# Nanobody replacements at the strand face of THEM4

An arginine on a β-strand, with an aspartate on a neighboring strand, marked this site on the acyl-coenzyme A thioesterase THEM4 from Desulfuromonadaceae. A short loop and a helical valine completed the surface. All structures and outcomes here came from computation, and none was measured.

Target sequence: MTNEGLTGVEADGQCFVCGRLNERGLQAVFQVDRDRQQSSCRIALPDGFQGWSDMVHGGILSTLLDEACIYACRSVGEQFVTAELTVKFRKPVHIGDEMEIVGDLLEQRKRLFKARAQIMVGGVVHAEATAKVFALDEKG

Starting nanobody: EVQLVESGGGLVQTGDSLRLSCAASGSIPRNFSAAWFRQAPGKQRELVARVFRGGSLYYADFAKVRFTISRDTAKQTVYLQMSSLRPEDTAVYYCAVKQEFEWYWGQGTQVTVSS

Predicted complex (target, then binder):
């Protein structure tokens, strides 16, 4: 097995966040703006994703923030994995809240990328993250 | 409250070189992230090149060989050196600075490349 085999990943439609085939997932749809080097998604979550009553679980918010960072990196490449995610929870997100999620490319140095994301409800930031992301492809 | 002023555009011939400048003023960080965009008639504005806050560079595929972006943080100025210009490079070129999740734009400078 070469190092090239270790740098690849396979998609099977079962991603918890964006997988179309994962009936237990969020099935979030992200748009990528290649010129602004940003990603975006609008989504509201139904019952079943709460932590405390009526509140979306912080871990679920973290999956959305992670995905937004990955999709922001896909403005300039194809395959990425998150190496580090730091999340700050500012305000609760409630079940049914319409979330606007934006990811933003901050830096790229060879195979190491930095990105950030935020979740807004009604124009107010409720959660945010920064990420270190590793490129698995050689796109330069 | 960021103000961007582009200069250096004009009419040139195929094969010529041209250097665009953009003076940034207002409340911007010393190591600001900046970019050049362009918009040809009837087309959407597209990213040409970007310098990130840490100094790394991005180029669109059409620009990788012929264009060079640079940033002078002391002068708060961004440059785009364009070489081997072609008629398809004809566009309004916009300087832009990134602050938080928003791009702030200059008014643009026209570059016209004739045959």
């Amino acid at each position: 097995m070469t190092n090239e085999g270790l740098t690849g990943v396979e998609a099977d439609g079962q991603c918890f966040v964006c997988g179309r085939l994962n009936e237990r997932g969020l099935q979030a749809v992200f748009q990528v703006d290649r010129d602004r080097q940003q990603s975006s998604c609008r989504i509201a979550l139904p019952d079943g994703f709460q932590g405390w009553s009526d509140m979306v679980h912080g871990g679920i918010l973290s999956t959305l923030l992670d995905e937004a960072c990955i999709y922001a990196c896909r403005s300039v490449g194809e395959q990425f994995v998150t190496a580090e995610l730091t999340v700050k929870f500012r305000k609760p997100v409630h079940i049914g809240d319409e979330m606007e999620i934006v990811g933003d490319l901050l830096e790229q140095r060879k195979r190491l990328f930095k990105a950030r994301a935020q979740i807004m409800v009604g124009g107010v930031v409720h959660a945010e993250a920064t990420a270190k992301v590793f490129a698995l492809d050689e796109k330069g | 409250e960021v103000q961007l002023v582009e200069s250096g555009g004009g009419l040139v011939q195929t094969g010529d070189s041209l250097r665009l400048s953009c003076a940034a003023s207002g409340s911007i960080p010393r190591n600001f992230s900046a970019a050049w965009f362009r918009q040809a008639p009837g087309k959407q504005r597209e990213l040409v090149a970007r310098v990130f806050r840490g100094g790394s560079l991005y180029y669109a595929d059409f620009a990788k060989v012929r264009f060079t972006i640079s940033r002078d943080t002391a002068k708060q100025t961004v440059y785009l050196q364009m070489s081997s210009l072609r008629p398809e490079d004809t566009a309004v070129y916009y300087c832009a600075v990134k602050q938080e999740f928003e791009w702030y734009w200059g008014q643009g400078t026209q570059v016209t490349v004739s045959s």

Numbering runs sequentially along each chain, without an antibody scheme. In the starting model, the binder's CDR2 lay along target Leu105 to Arg109, and its CDR3 reached from Arg36 to Asp104 and Arg116. Framework residues Phe37 and Leu47 rested on target Asp35. Each candidate was compared with the template, the best design up to that point.

## 1. E100G+F101W

In this binder, E100G+F101W left predicted binding about the same. Gly100 kept the backbone hydrogen bond to target Arg116 but gave up the glutamate's salt bridge, and binder Lys98 now sat near that like-charged arginine. Trp101 covered the phenylalanine's patch and added target Gly103. Gains and losses may have cancelled, and the template stayed.

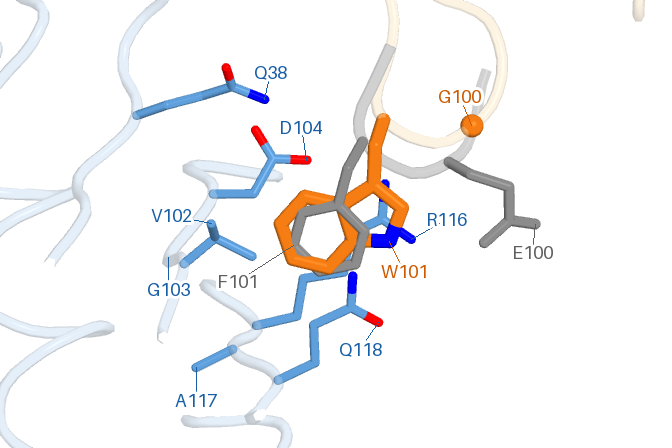
E100G+F101W near target Asp104 and Arg116, with old side chains in gray, new ones in orange and target residues in blue. The close-ups each come from a single predicted structure, whose polar contacts are dashed; the description keeps to bonds found in a majority of the models.

## 2. S56K+L57I+Y58D

The computed call on S56K+L57I+Y58D was far worse. Binder Ser56 had hydrogen-bonded to target Glu107 and the Gln108 backbone, Leu57 had grazed Gln108, and Tyr58 had covered Val76. No reliable complex emerged. A long lysine may have fitted the serine's place poorly, and aspartate was an unlikely partner for valine.

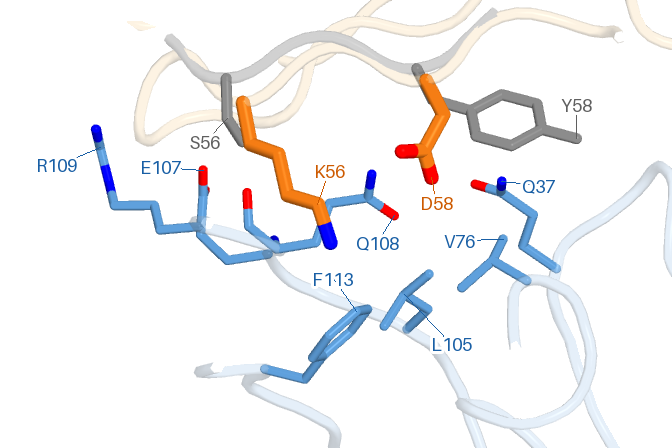
S56K and Y58D laid onto the template's pose, near target Val76, Glu107 and Gln108.

## 3. F52G+S56M

Predicted affinity following F52G+S56M turned out far lower, and the binder's placement became uncertain. Glycine removed the ring that had lain along target Leu105 to Gln108, while methionine lacked the hydroxyl of binder Ser56. Either loss could have loosened CDR2 from the strand.

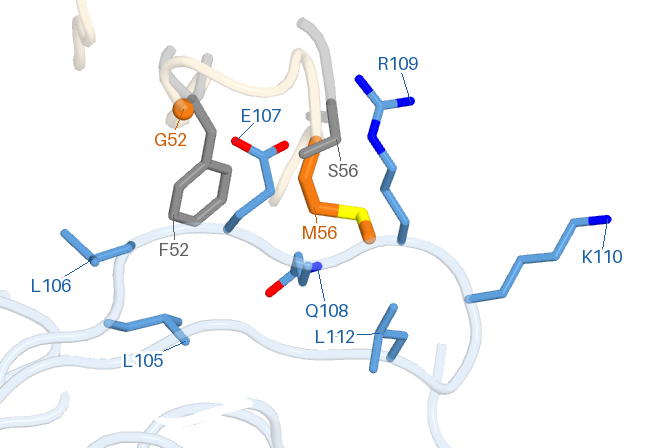
F52G+S56M laid onto the template's pose, along target Leu105 to Arg109.

## 4. F52G+E100W+F101L

Against THEM4, F52G+E100W+F101L was modelled as strongly unfavorable. It removed both the CDR2 ring and the CDR3 ring that had spanned target Val102, Asp104 and Arg116 to Gln118, along with the acid paired with Arg116. No dependable pose remained, and the causes could not be separated.

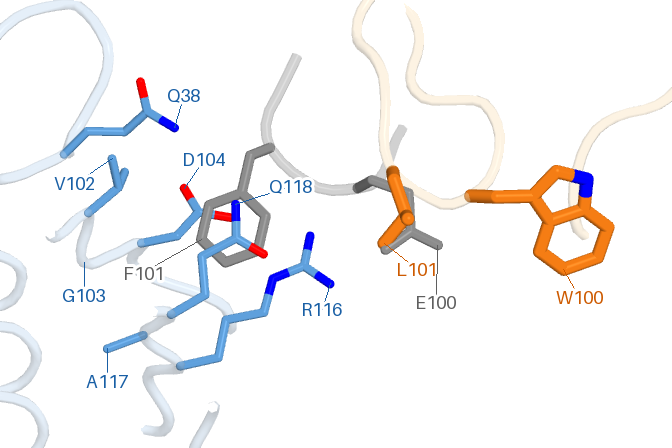
E100W and F101L laid onto the template's pose, near target Val102, Asp104 and Arg116.

## 5. G55R+F101Y

G55R+F101Y sharply reduced predicted binding and left the docking unresolved. Binder Gly55 had only brushed target Glu107 and Arg109, so an arginine there might have strained the CDR2 turn or repelled Arg109. Tyr101 kept an aromatic ring but added a hydroxyl, whose separate effect was unknown.

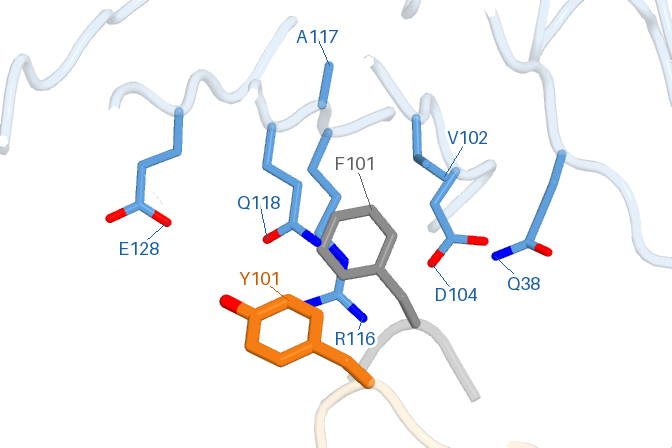
F101Y laid onto the template's pose, near target Val102, Arg116 and Gln118.

## 6. F52Y+G54E+F101N

For F52Y+G54E+F101N, the prediction was far worse, with no trustworthy placement. Binder Gly54 had made backbone hydrogen bonds to target Glu107 and Arg109, and glutamate there risked putting acid beside acid. Asn101 gave up a broad aromatic surface, while Tyr52 added a polar group to a ring that had lain against the strand.

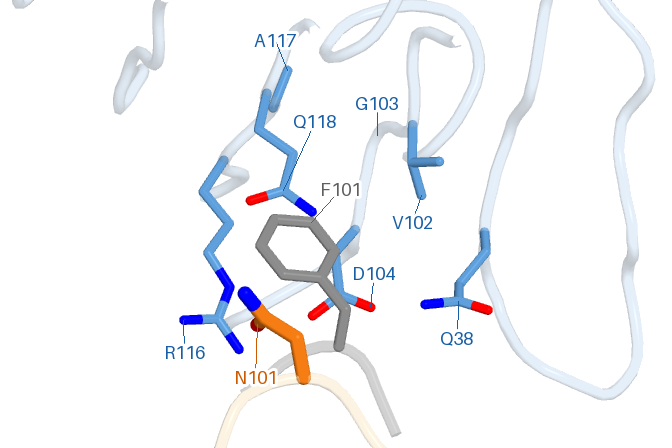
F101N laid onto the template's pose, near target Val102, Asp104 and Arg116.

## 7. F101W+W103F

Computed affinity following F101W+W103F came out higher, and this candidate became the template. Binder Trp101 again added target Gly103. Phe103 lost the indole's hydrogen bond to the target Arg36 backbone and made only light contact. Binder Glu100 lost its salt bridge to Arg116, and Lys98 sat near that arginine. The broader ring at 101 may have helped, but the contacts did not fully explain the gain.

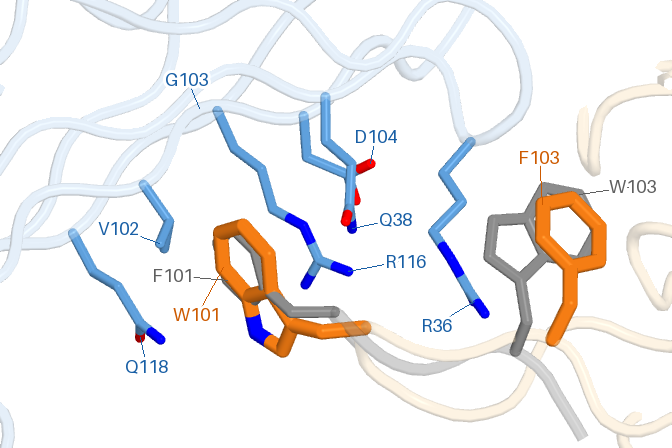
F101W+W103F near target Arg36, Gly103 and Arg116.

## 8. E102D+F103W

E102D+F103W was predicted to be unfavorable. Binder Trp103 recovered its hydrogen bond and packing with target Arg36. However, Glu102 had formed a salt bridge with that arginine in the template, and the shorter Asp102 made no lasting contact. Lost reach or the returning tryptophan could have been responsible.

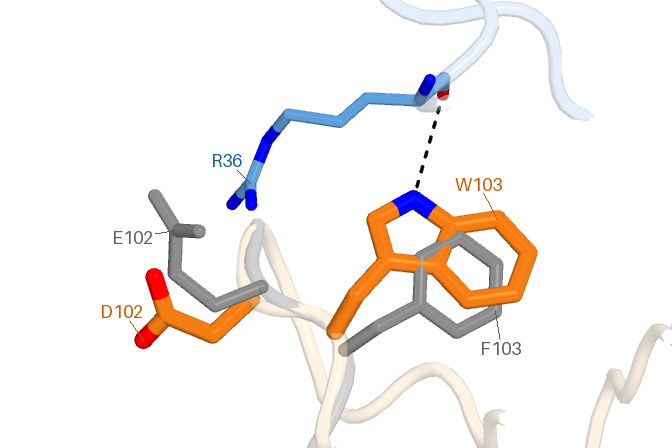
E102D+F103W beside target Arg36.

## 9. R50K+G55A

In this binder, R50K+G55A greatly reduced modelled binding, and no credible complex formed. Binder Arg50 had hydrogen-bonded to target Gln37, and lysine kept its charge without its branched hydrogen-bonding head. Ala55 added a methyl where glycine may have eased the turn.

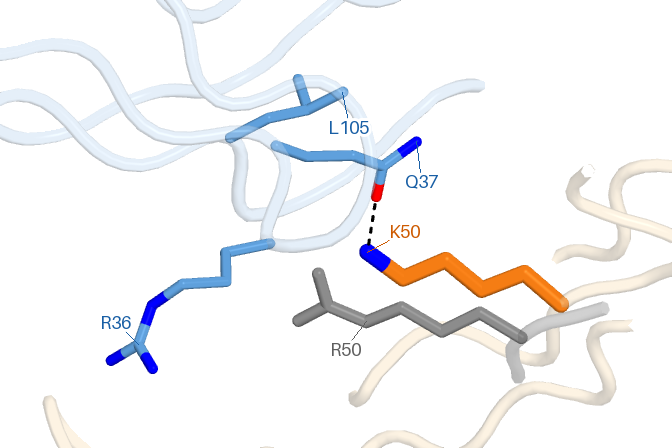
R50K near target Arg36, Gln37 and Leu105.

## 10. R53T+Y58L

The computed verdict on R53T+Y58L was better, and both replacements entered the template. Binder Leu58 kept the tyrosine's contact with target Val76 and traded Gln108 for Gln37, which binder Leu47 stopped covering. Thr53 stayed peripheral, skimming target Leu106 as well as Glu107. A compact hydrophobe plausibly suited the valine, though neither replacement was tested alone.

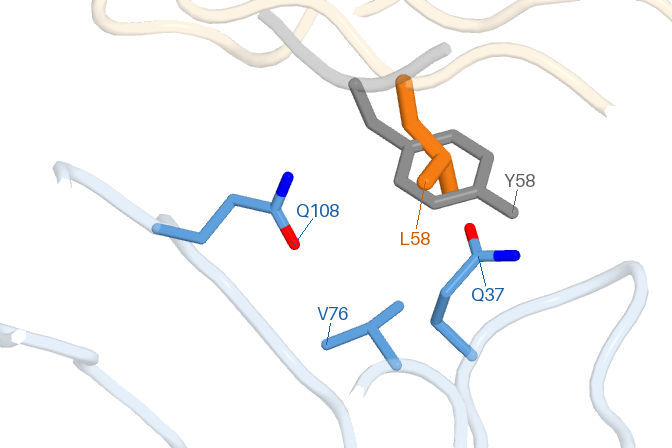
Y58L near target Gln37, Val76 and Gln108.

## 11. G55L+L57Y

Predicted affinity following G55L+L57Y fell, so the template was kept. Like their predecessors, binder Leu55 and Tyr57 only grazed target Glu107 and Gln108, respectively. The contacts offered no explanation, although losing glycine might have strained the loop.

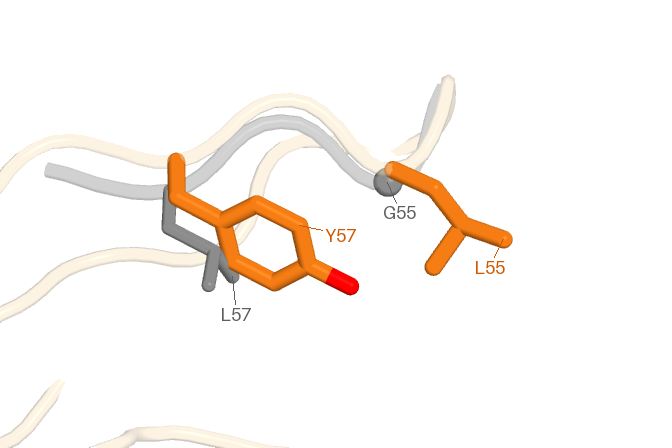
G55L+L57Y, with no target residue close enough to be drawn.

## 12. G54K+F103H

G54K+F103H was computed to be highly unfavorable. Binder Lys54 lost the glycine's backbone hydrogen bond to target Glu107, while His103 still lay against Arg36. Binder Glu100 regained its salt bridge to Arg116, but Leu47 lost its backbone bond to target Asp35 and Leu58 left Gln37. These scattered changes suggested a shifted binder.

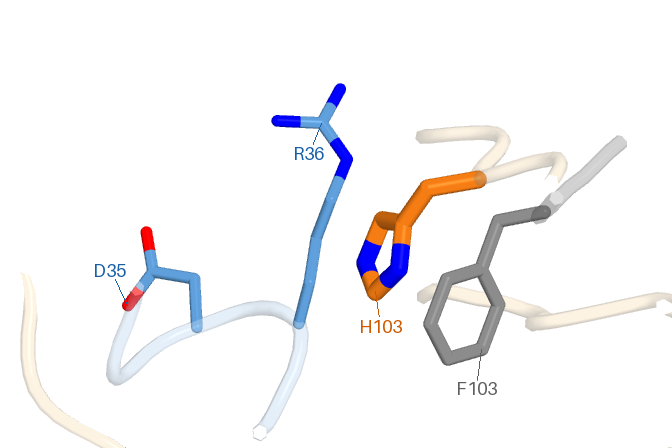
F103H beside target Asp35 and Arg36.

## 13. R50H+S56N+W101Q

R50H+S56N+W101Q cut predicted binding severely and gave no convincing pose. Histidine probably lacked the reach of binder Arg50 toward target Gln37, and asparagine changed the geometry of Ser56's bonds to Glu107 and Gln108. Glutamine could not supply the flat surface that Trp101 had spread over the strands.

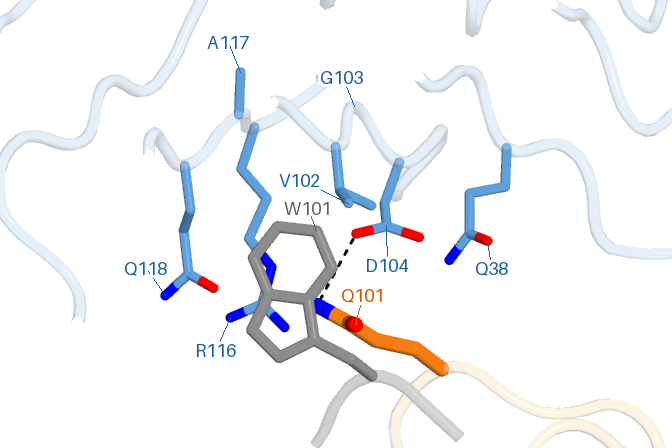
W101Q near target Val102, Gly103 and Arg116.

## 14. R50T+S56A

The modelled call on R50T+S56A was much worse. Binder Thr50 hardly reached target Gln37, and Ala56 exchanged the serine's hydrogen bonds for contact with Arg109. Binder Arg45 gained a salt bridge to target Asp35, and Lys98 found new backbone partners, but Leu47's bond to Asp35 vanished. The new polar contacts apparently did not make up for the old.

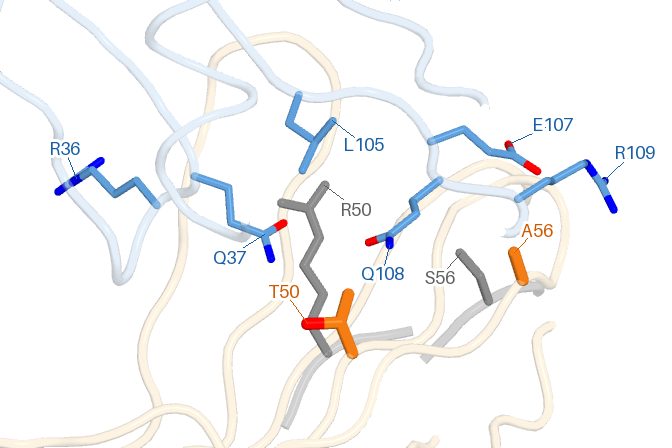
R50T+S56A near target Gln37, Gln108 and Arg109.

## 15. L57H+F103Y

Expected affinity following L57H+F103Y turned out far lower. Binder His57 lost a faint contact with target Gln108, while Tyr103 stayed against Arg36. Binder Arg45 and Arg50 engaged target Asp35, but Leu47 lost its backbone bond there, and Leu58 left both Gln37 and Val76. The damage seemed to lie in this wider rearrangement.

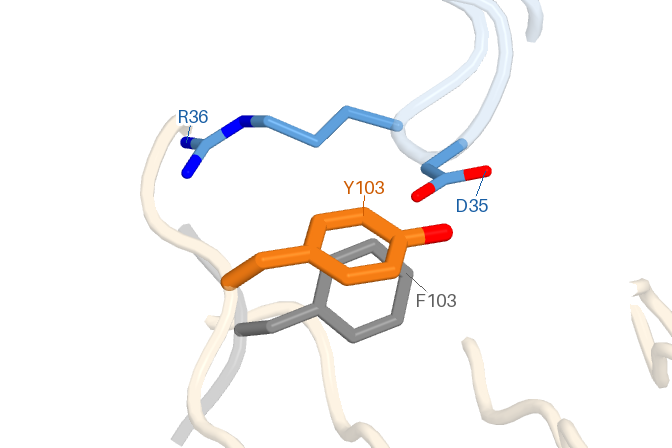
F103Y beside target Asp35 and Arg36.

## 16. F32P+A34M+W101Y

F32P+A34M+W101Y was predicted to be favorable and became the template. Binder positions 32 and 34, in CDR1, had no stable target contact before or after. Tyr101 kept the backbone bond to target Gln38 and most of the tryptophan's patch, giving up Gly103 and Ala117. The contacts did not explain the gain, which might have come from CDR1 supporting the other loops. Tyrosine's acceptance here cast suspicion on G55R in candidate 5, although the background differed.

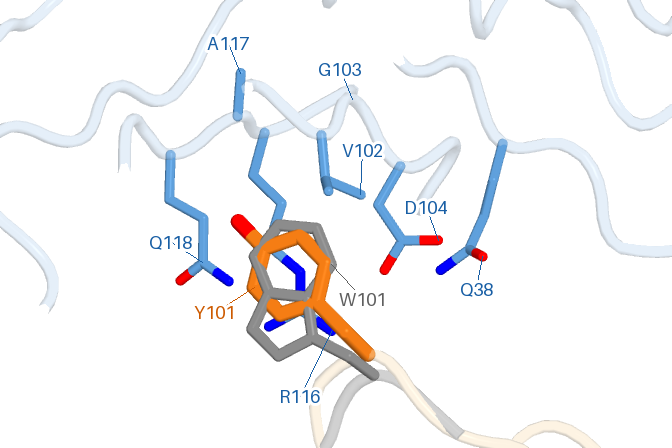
W101Y near target Gln38, Val102, Asp104 and Arg116.

## 17. S56K+L57S

In this binder, S56K+L57S greatly weakened predicted binding, leaving no reliable arrangement. Binder Ser56 and the Leu57 backbone had both hydrogen-bonded to target Gln108. Lysine may have crowded this close approach and placed a positive charge near target Arg109.

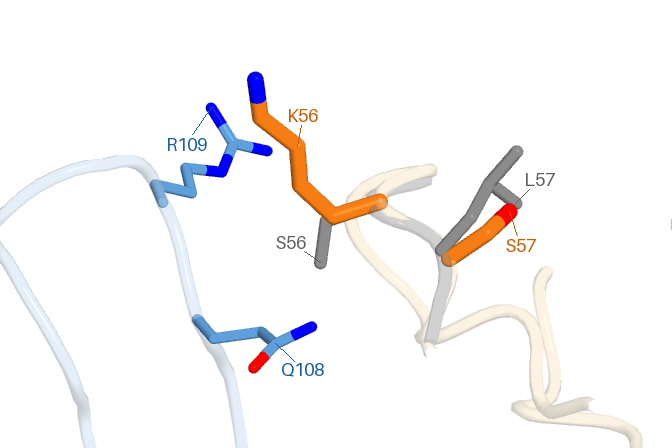
S56K+L57S laid onto the template's pose, beside target Gln108 and Arg109.

## 18. R50K+F52L

The computed call on R50K+F52L was far worse, and the binder could not be placed with confidence. Lysine again displaced the arginine bonded to target Gln37, while leucine offered less surface than binder Phe52 along Leu105 to Gln108. Preserving charge and hydrophobicity was apparently insufficient.

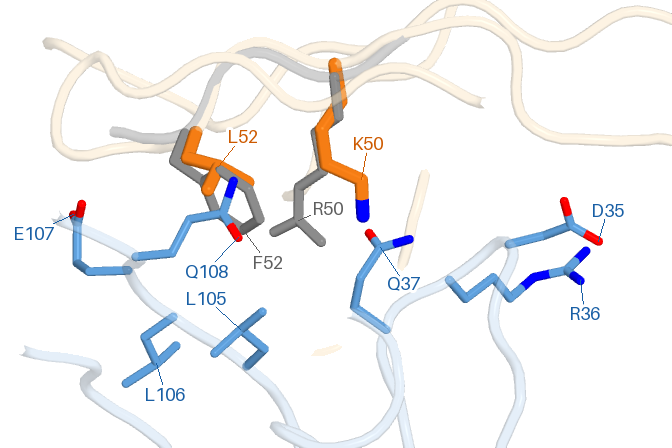
R50K+F52L laid onto the template's pose, near target Gln37 and Leu105 to Gln108.

## What the target wanted

Candidate 16 was the best overall, carrying F32P+A34M+R53T+Y58L+F101Y+W103F relative to the start. Its predicted binding was far better, and its interface was modelled with confidence.

Final nanobody: EVQLVESGGGLVQTGDSLRLSCAASGSIPRNPSMAWFRQAPGKQRELVARVFTGGSLLYADFAKVRFTISRDTAKQTVYLQMSSLRPEDTAVYYCAVKQEYEFYWGQGTQVTVSS

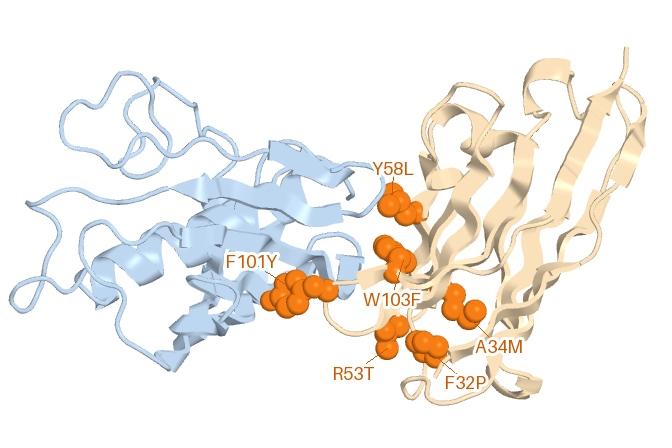
The final complex, with the target in pale blue, the binder in pale orange and side chains that differ from the start as orange spheres.

The predictions favored a largely conserved CDR2: Arg50 bonding to target Gln37, Phe52 lying along Leu105 to Gln108, glycines at 54 and 55, and a small hydroxyl at 56 for the Gln108 backbone. Leu57 bonded to Gln108 through its own backbone, and Leu58 offered a compact hydrophobe to Val76. Framework Phe37 and Leu47 covered target Asp35.

In CDR3, they favored an aromatic residue at 101 over target Val102, Asp104, Arg116 and Gln118, with phenylalanine, tryptophan and tyrosine all accommodated. Binder Lys98 paired with Asp104, Phe103 rested on Arg36, and glutamate was the safer choice at 102. Glu100 kept its backbone bond to Arg116, while its salt bridge appeared dispensable.

Because replacements always came in groups, these preferences remained inferences. The predictions argued against changing binder positions 50, 52 or 54 to 57, removing the ring at 101, or accepting new salt bridges at the cost of Leu47's backbone bond to target Asp35.